Q: The target is a DUF4426 domain-containing protein, with this sequence: MVAGFLTTAARAEQMVRYGDYQIHYIAFPSTFLQPEVAKALNIRRSKGIGVINVSVRKERPDGTTEPVSALVKGTATNQVEQQRVLDFQRVEERGGAYSLAQFLFTEGDPLRMDLEVWAEPGGRPFTVTFSTSLYPE

The starting nanobody, numbered sequentially along its chain, is: EVQLQASGGGLVQPGGSLRLSCAASGITGTIAIMSWYRQAPGKQREVVATILITGLAFYQDSVEGRFTISRDMAKNTVYLQMNSLKPEDTAVYFCNAYVGGRGGVRYWGQGTQVTVSS

Co-folded model of the target and the binder:
């Protein structure tokens, strides 16, 4: 798979590229956040609640990147094809733009995430699909 | 085995700057979240800054605008740039990492002393 799972895990290579756009994403149990961090981000810390965070960046010709305030929509689908809509909220932080969604999960059960990302209003969305199995703290 | 090595502490005058580093080795999973904590004498350990792998960062109110957390993914290293230091920033600073693939295990580095005094 992507230069090995360790590349996605050890090197944090959870990123997909569309032209000059980089879409960075991570899903993790809400219990990984310190209580004060979860509170500041309006995230409910619970063993059954996971978090998806998406960050979109656009590459500049000089090799640097800049944040993009993107619209993100998506669904989480379990192994019996039950689908739930992800409710993404935008978060602005020190000139960065991020999207966060909370979702329900059962420990160890795989969820397929199907995301659509609009980097520009009225443009075609980029697609990001991945599976995750989460284990709370 | 996972090890976190924190460095960069020292003695500095008020208004000065320091840059802390936390280098991670032995990582076999994804580092999802990295944090800096601090503990002053007689106080509880408190989170100072946290960064998600996507770049999203959180800061304690007392350091907002003065401290910047960042990460070099190629080196598995997190940094804390501390500007406009105040005597109340005096503490032992610890780094922490949550590594995916290990069921949410936290790893702690040894502390590095920061002292802000004239």
């Amino acid at each position: 798979m992507v230069a090995g799972f360790l590349t996605t895990a050890a090197r944090a290579e959870q990123m997909v590229r569309y032209g000059d756009y980089q879409i960075h994403y991570i899903a993790f149990p809400s219990t990984f956040l310190q209580p004060e961090v979860a509170k500041a981000l309006n995230i409910r810390r619970s063993k059954g609640i996971g978090v998806i965070n998406v960050s979109v960046r656009k590459e500049r010709p000089d090799g640097t990147t800049e944040p993009v305030s993107a619209l993100v929509k998506g669904t989480a689908t379990n192994q019996v094809e039950q689908q739930r809509v992800l409710d993404f909220q935008r978060v602005e932080e020190r000139g960065g733009a991020y999207s966060l969604a909370q979702f329900l999960f059962t420990e160890g059960d795989p969820l397929r995430m199907d995301l659509e990302v609009w980097a520009e209003p009225g443009g075609r969305p980029f697609t990001v699909t991945f599976s995750t199995s989460l284990y709370p703290e | 085995e996972v090890q976190l090595q924190a460095s960069g502490g020292g003695l500095v005058q008020p208004g000065g700057s320091l840059r802390l580093s936390c280098a991670a080795s032995g990582i076999t999973g994804t580092i999802a979240i990295m944090s800096w904590y601090r503990q002053a004498p007689g106080k509880q350990r408190e989170v100072v800054a946290t960064i998600l792998i996507t770049g999203l960062a959180f800061y304690q109110d007392s350091v907002e605008g003065r401290f910047t957390i960042s990460r070099d993914m190629a080196k598995n290293t997190v940094y804390l740039q501390m500007n406009s230091l105040k005597p109340e920033d005096t503490a032992v600073y610890f780094c922490n990492a949550y590594v995916g693939g290990r069921g949410g295990v936290r790893y702690w580095g040894q502390g590095t002393q920061v002292t802000v005094s004239s």

A: All the structures and binding effects discussed here are predicted by computation, not measured.

Q: What does A57P do in the binder's CDR2?

A: It is predicted to strengthen binding, and this mutant becomes the working design. Alanine only grazes target E93, whereas proline rests against both E93 and R94. Binder A32 also gains contact with target F28. Proline restricts the backbone, so it may steady this stretch while its ring adds contact surface.

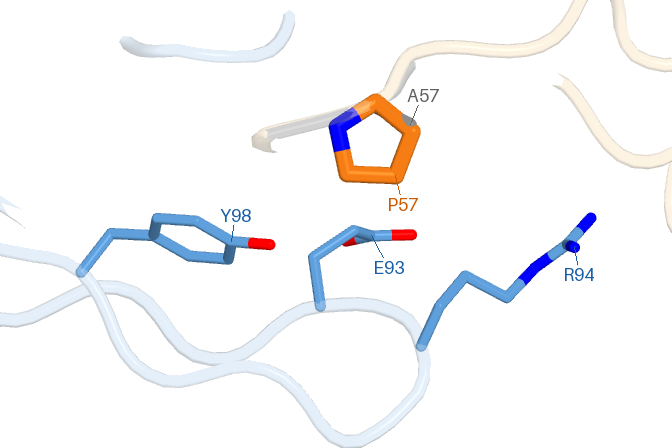
A57P beside target E93, R94 and Y98, with the old side chain in gray, the new one in orange and target residues in blue. Each close-up shows one of several predicted models, with close polar atoms joined by dashes; the text goes by what most predictions agree on, which may be fewer bonds.

Q: How about G55R with F58S, both in CDR2?

A: That mutant is expected to be a far weaker binder than the working design. Binder R55 keeps the backbone hydrogen bond to target Y98 but brings its positive charge near target R57. Binder F58 lies against E36, V37 and A40 on a target helix, while serine hardly reaches the latter two. Both repulsion and lost packing are plausible causes, and their shares cannot be separated.

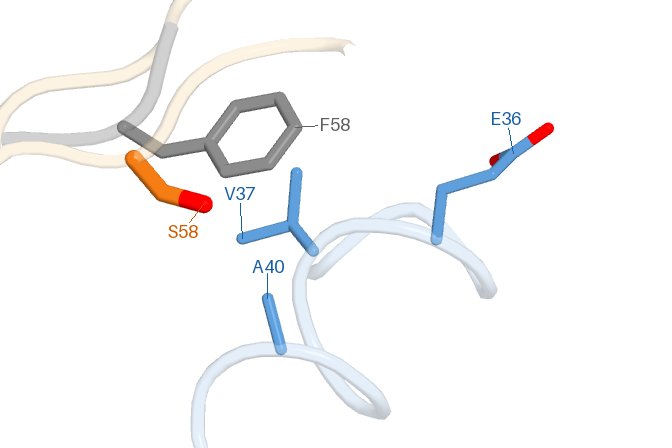
F58S with target E36, V37 and A40.

Q: And F58L by itself?

A: It is inferior by the score, so phenylalanine stays. Leucine keeps target V37 and reaches L41, but gives up E36 and A40. The hydrogen bond from binder T50 to target Q34 also disappears. Being hydrophobic seems insufficient here, and a broad aromatic face may fit the helix better.

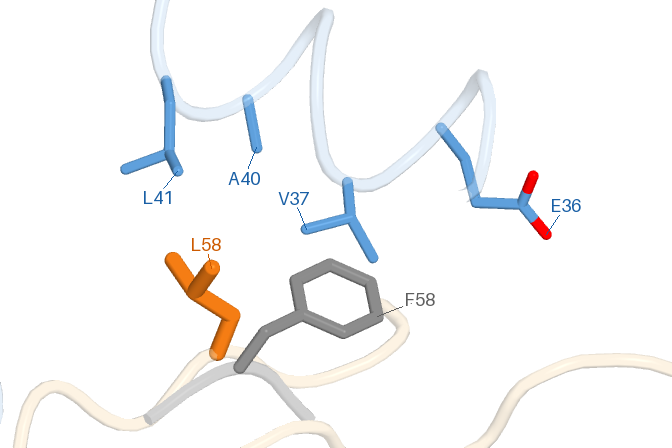
F58L among target E36, V37, A40 and L41.

Q: What happens with T50G and Y59W in CDR2?

A: Together they are predicted to weaken binding greatly, and neither is kept. Tryptophan leans on target R94 just as tyrosine does. Glycine, however, lacks the hydroxyl through which binder T50 bonds to target Q34, and binder S35 loses its bond to Q34 too. Disrupting this polar network is a likely cost, though the tryptophan may contribute.

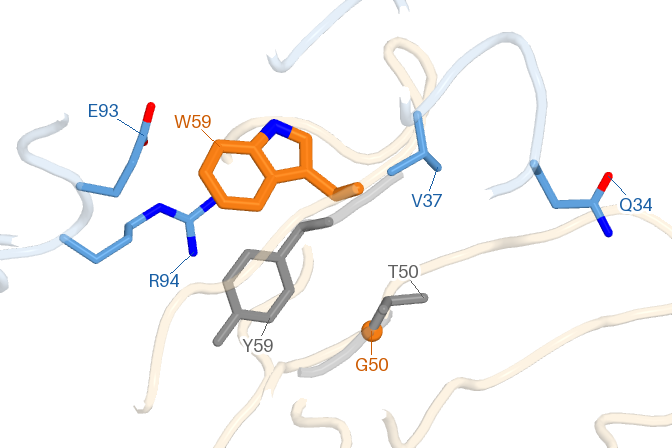
T50G and Y59W with target Q34, V37, E93 and R94.

Q: What about P57Y?

A: The mutant is far inferior by the score, so proline remains. Tyrosine still touches target R94 and adds a hydrogen bond to its backbone, but contact with target E93 goes. The binder shifts on the target, and its T50 no longer bonds to target Q34. The larger side chain, or the loss of proline's rigidity, may unsettle more than a new bond can repay.

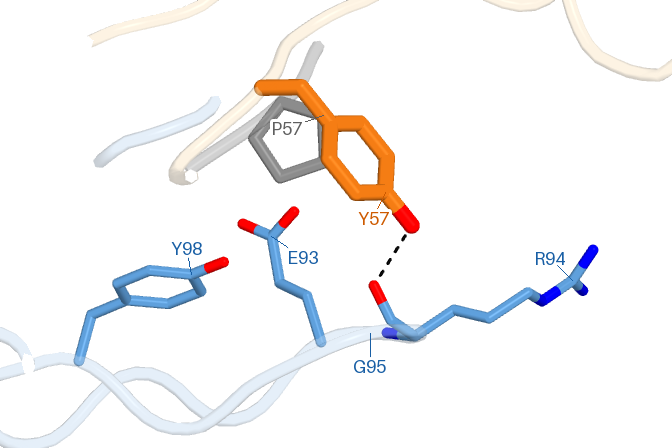
P57Y near target E93, R94, G95 and Y98.

Q: How does S35K in CDR1 fare?

A: It is expected to be a much weaker binder and is set aside. Serine hydrogen-bonds to target Q34, while lysine only brushes Q34 and F32. Binder Y37 also stops packing against Q34. A long, charged side chain probably fits poorly where a short hydroxyl already reaches its partner.

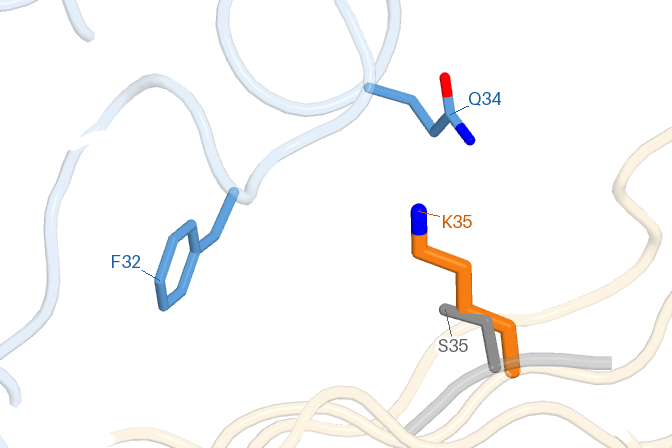
S35K with target F32 and Q34.

Q: What comes of R102W in CDR3?

A: This change is predicted to weaken binding, so arginine stays. Either side chain lies against target Y135, which leaves the result unexplained locally. The cost may be indirect: binder L56 loses contact with target E93, and binder Y98 loses its hydrogen bond to target E137.

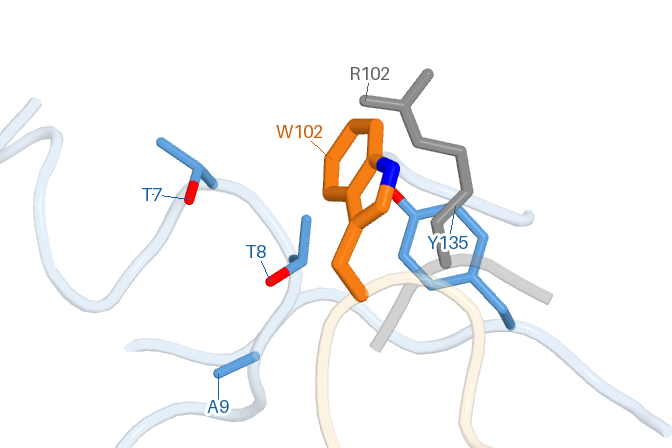
R102W near target T7, T8, A9 and Y135.

Q: Suppose T30S in CDR1 is paired with F58L?

A: By the score, the pair is far inferior, and it is dropped. Binder T30 touches and hydrogen-bonds to target Q14, whereas serine bonds to the backbone of target A12. Leucine again trades target E36 and A40 for L41, and binder T50 loses its bond to target Q34. Since F58L alone costs less, T30S appears to add to the damage in this pairing.

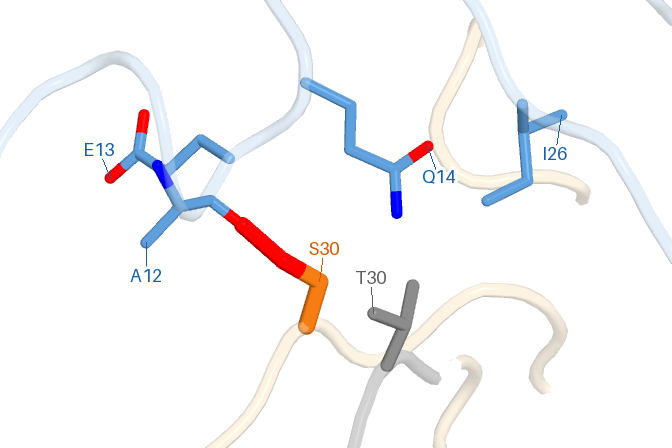
T30S with target A12, E13, Q14 and I26.

Q: What do Y98R and V105Q do in the binder's CDR3?

A: The mutant is expected to be a stronger binder, and both changes join A57P in the working design. Binder Y98 contacts target F32 and hydrogen-bonds to target E137. Arginine keeps the F32 contact, bonds to that residue's backbone and forms a salt bridge with E137. Binder V105 has no lasting contact, but glutamine reaches target F32 and Y135 and bonds to the Y135 backbone.

Long side chains with hydrogen-bond donors seem suited to this mix of aromatic rings, exposed backbone and negative charge. Neither change can be credited alone.

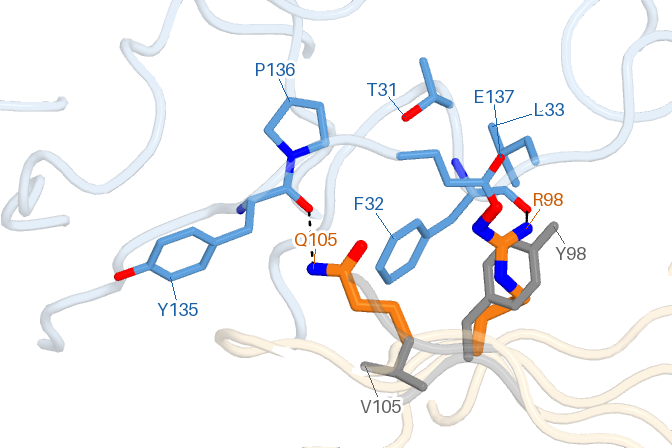
Y98R and V105Q with target F32, Y135 and E137.

Q: Where does I31V in CDR1 lead?

A: It is about level with the new working design by the score, and is not adopted. Isoleucine only skims target Q14 and I26, and valine skims just I26. Trimming a carbon probably matters little with so marginal a contact.

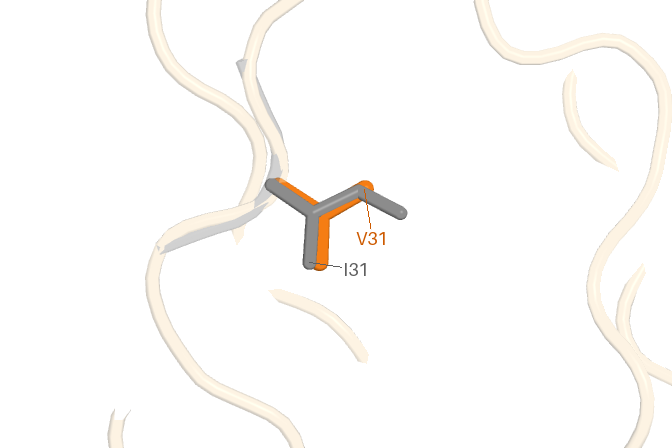
I31V, with no target residue near enough to be drawn.

Q: And L56M in CDR2?

A: Predicted binding is essentially unchanged, so leucine stays. Both side chains touch target Y98, but methionine exchanges target L41 and E93 for V91. Nearby, binder P57 loses target E93 and binder F58 loses target A40. This largely hydrophobic patch seems to accept either arrangement.

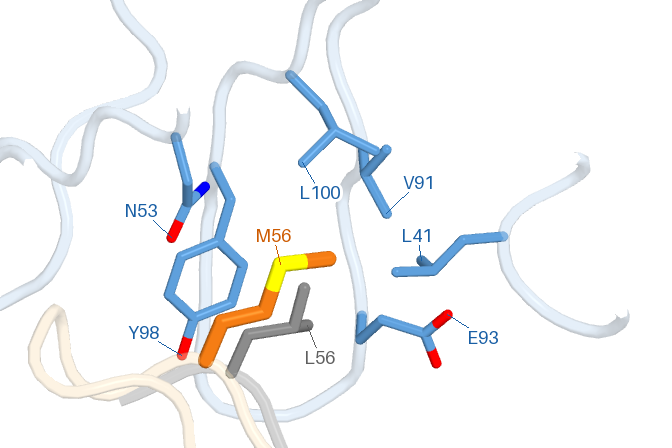
L56M among target L41, V91, E93, Y98 and L100.

Q: What is the effect of R102K?

A: The mutant is expected to bind about equally well, and the working design keeps arginine. Lysine preserves both the positive charge and the contact with target Y135, which suggests that arginine's particular head group is dispensable.

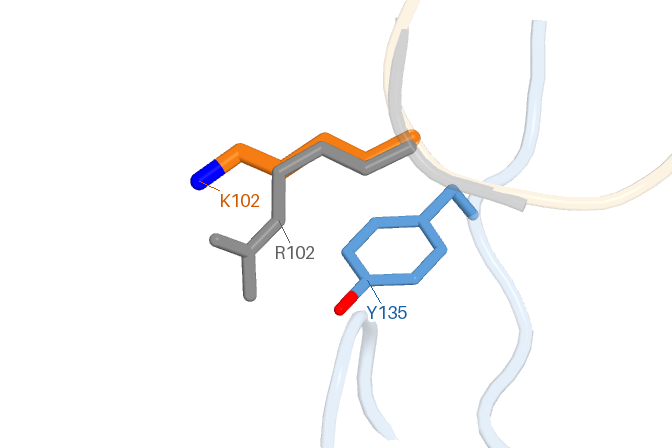
R102K beside target Y135.

Q: How does I53T in CDR2 compare?

A: It is roughly tied by the score and is not carried forward. Threonine sits against target I26 as isoleucine does, while binder T54 swaps its contact with I26 for target S55. Isoleucine and threonine both branch close to the backbone, and that shared shape may be enough.

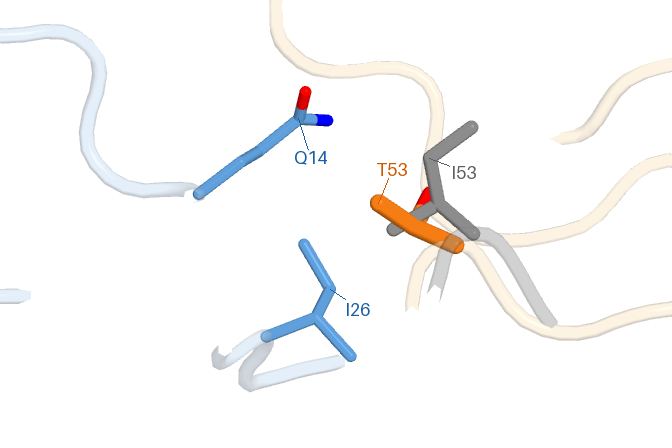
I53T with target Q14 and I26.

Q: What if F58L is combined with R98Y?

A: A large weakening of binding is predicted, so both are rejected. The restored tyrosine touches target F32 but lacks arginine's bond to its backbone and the salt bridge to target E137. Leucine exchanges target A40 for L41, and binder T50 once more loses its bond to target Q34. Losses in two separate patches probably add up.

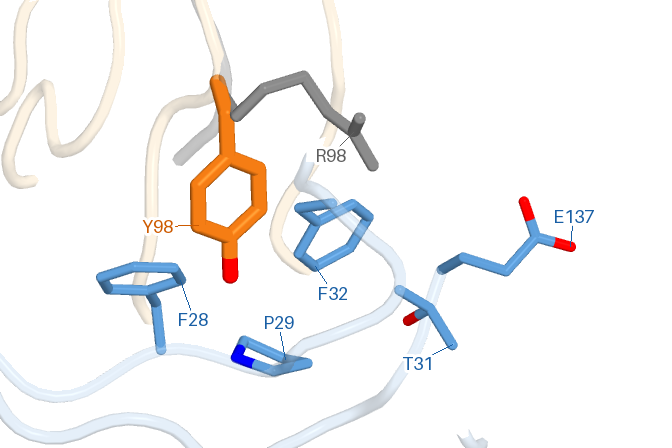
R98Y near target F28, T31, F32 and E137.

Q: What about T30I with R102M?

A: This mutant is expected to be a comparable binder, and the working design stands. Isoleucine maintains threonine's contact with target Q14, and methionine maintains arginine's with target Y135. Unless the changes offset each other, binder position 102 needs no charge. Alongside the lysine and tryptophan results, this suggests a preference for a slender, flexible side chain.

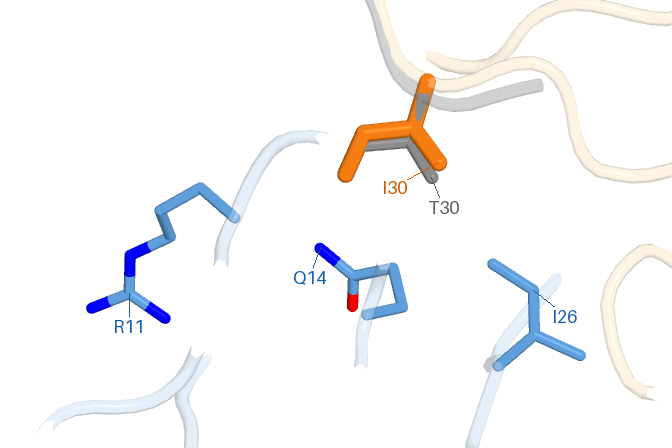
T30I with target R11, Q14 and I26.

Q: How does F58W turn out?

A: It is superior by the score and enters the working design. In the preceding design, binder F58 contacts target V37 and A40, whereas tryptophan lies against E36 and V37. That exchange alone does not explain the gain. Still, tryptophan ranks above phenylalanine and leucine below it, which fits the idea that this helix favors a broad aromatic surface.

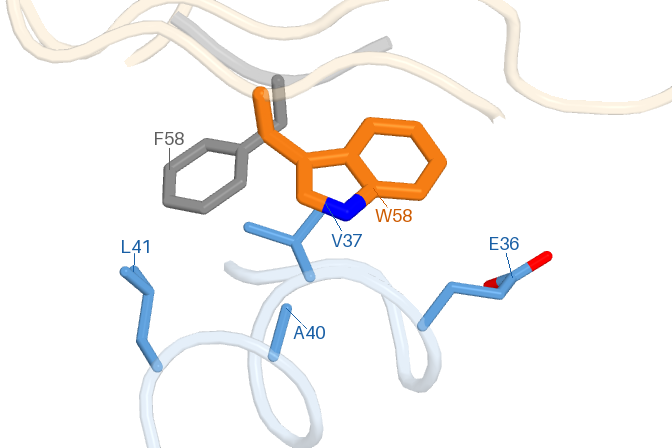
F58W with target E36, V37, A40 and L41.

Q: Which design is best overall?

A: The one carrying A57P, F58W, Y98R and V105Q. It is expected to be a far stronger binder than the starting nanobody, and its interface is modelled with confidence.

Its sequence is: EVQLQASGGGLVQPGGSLRLSCAASGITGTIAIMSWYRQAPGKQREVVATILITGLPWYQDSVEGRFTISRDMAKNTVYLQMNSLKPEDTAVYFCNARVGGRGGQRYWGQGTQVTVSS

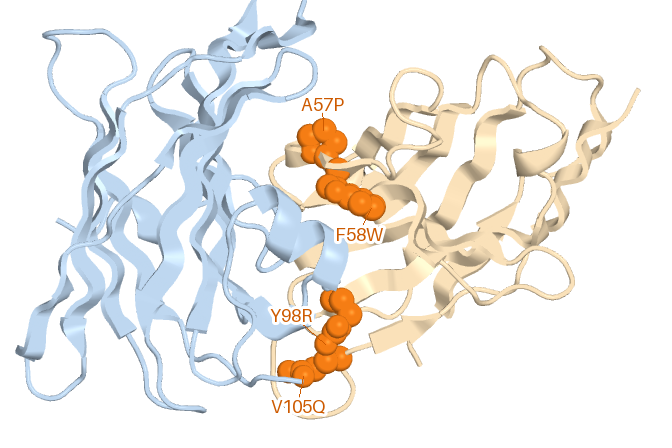
The final complex, with the target in pale blue, the binder in pale orange and the side chains changed by A57P, F58W, Y98R and V105Q as orange spheres.

Q: What does this target want from a binder?

A: The predictions favor a large aromatic at binder position 58, against target E36 and V37, and proline at 57, beside target E93 and R94. They favor keeping the hydroxyls of binder S35, Y37 and T50 around target Q34. In CDR3 they prefer the long, polar pair R98 and Q105, which together engage target F32, Y135 and E137.

The modelled interface also rests on hydrophobic contacts from binder A32, I33 and L52 around target F28, though no mutant varies those positions. There is some latitude at binder positions 31, 53, 56 and 102.

The predictions argue against lysine at binder position 35, tyrosine at 57, leucine at 58 and tryptophan at 102. Less certainly, because the evidence comes from paired changes, they discourage serine at 30 or 58, glycine at 50, and a positive charge at 55 near target R57. Above all, they favor new contacts that leave the hydrogen bonds around target Q34 intact.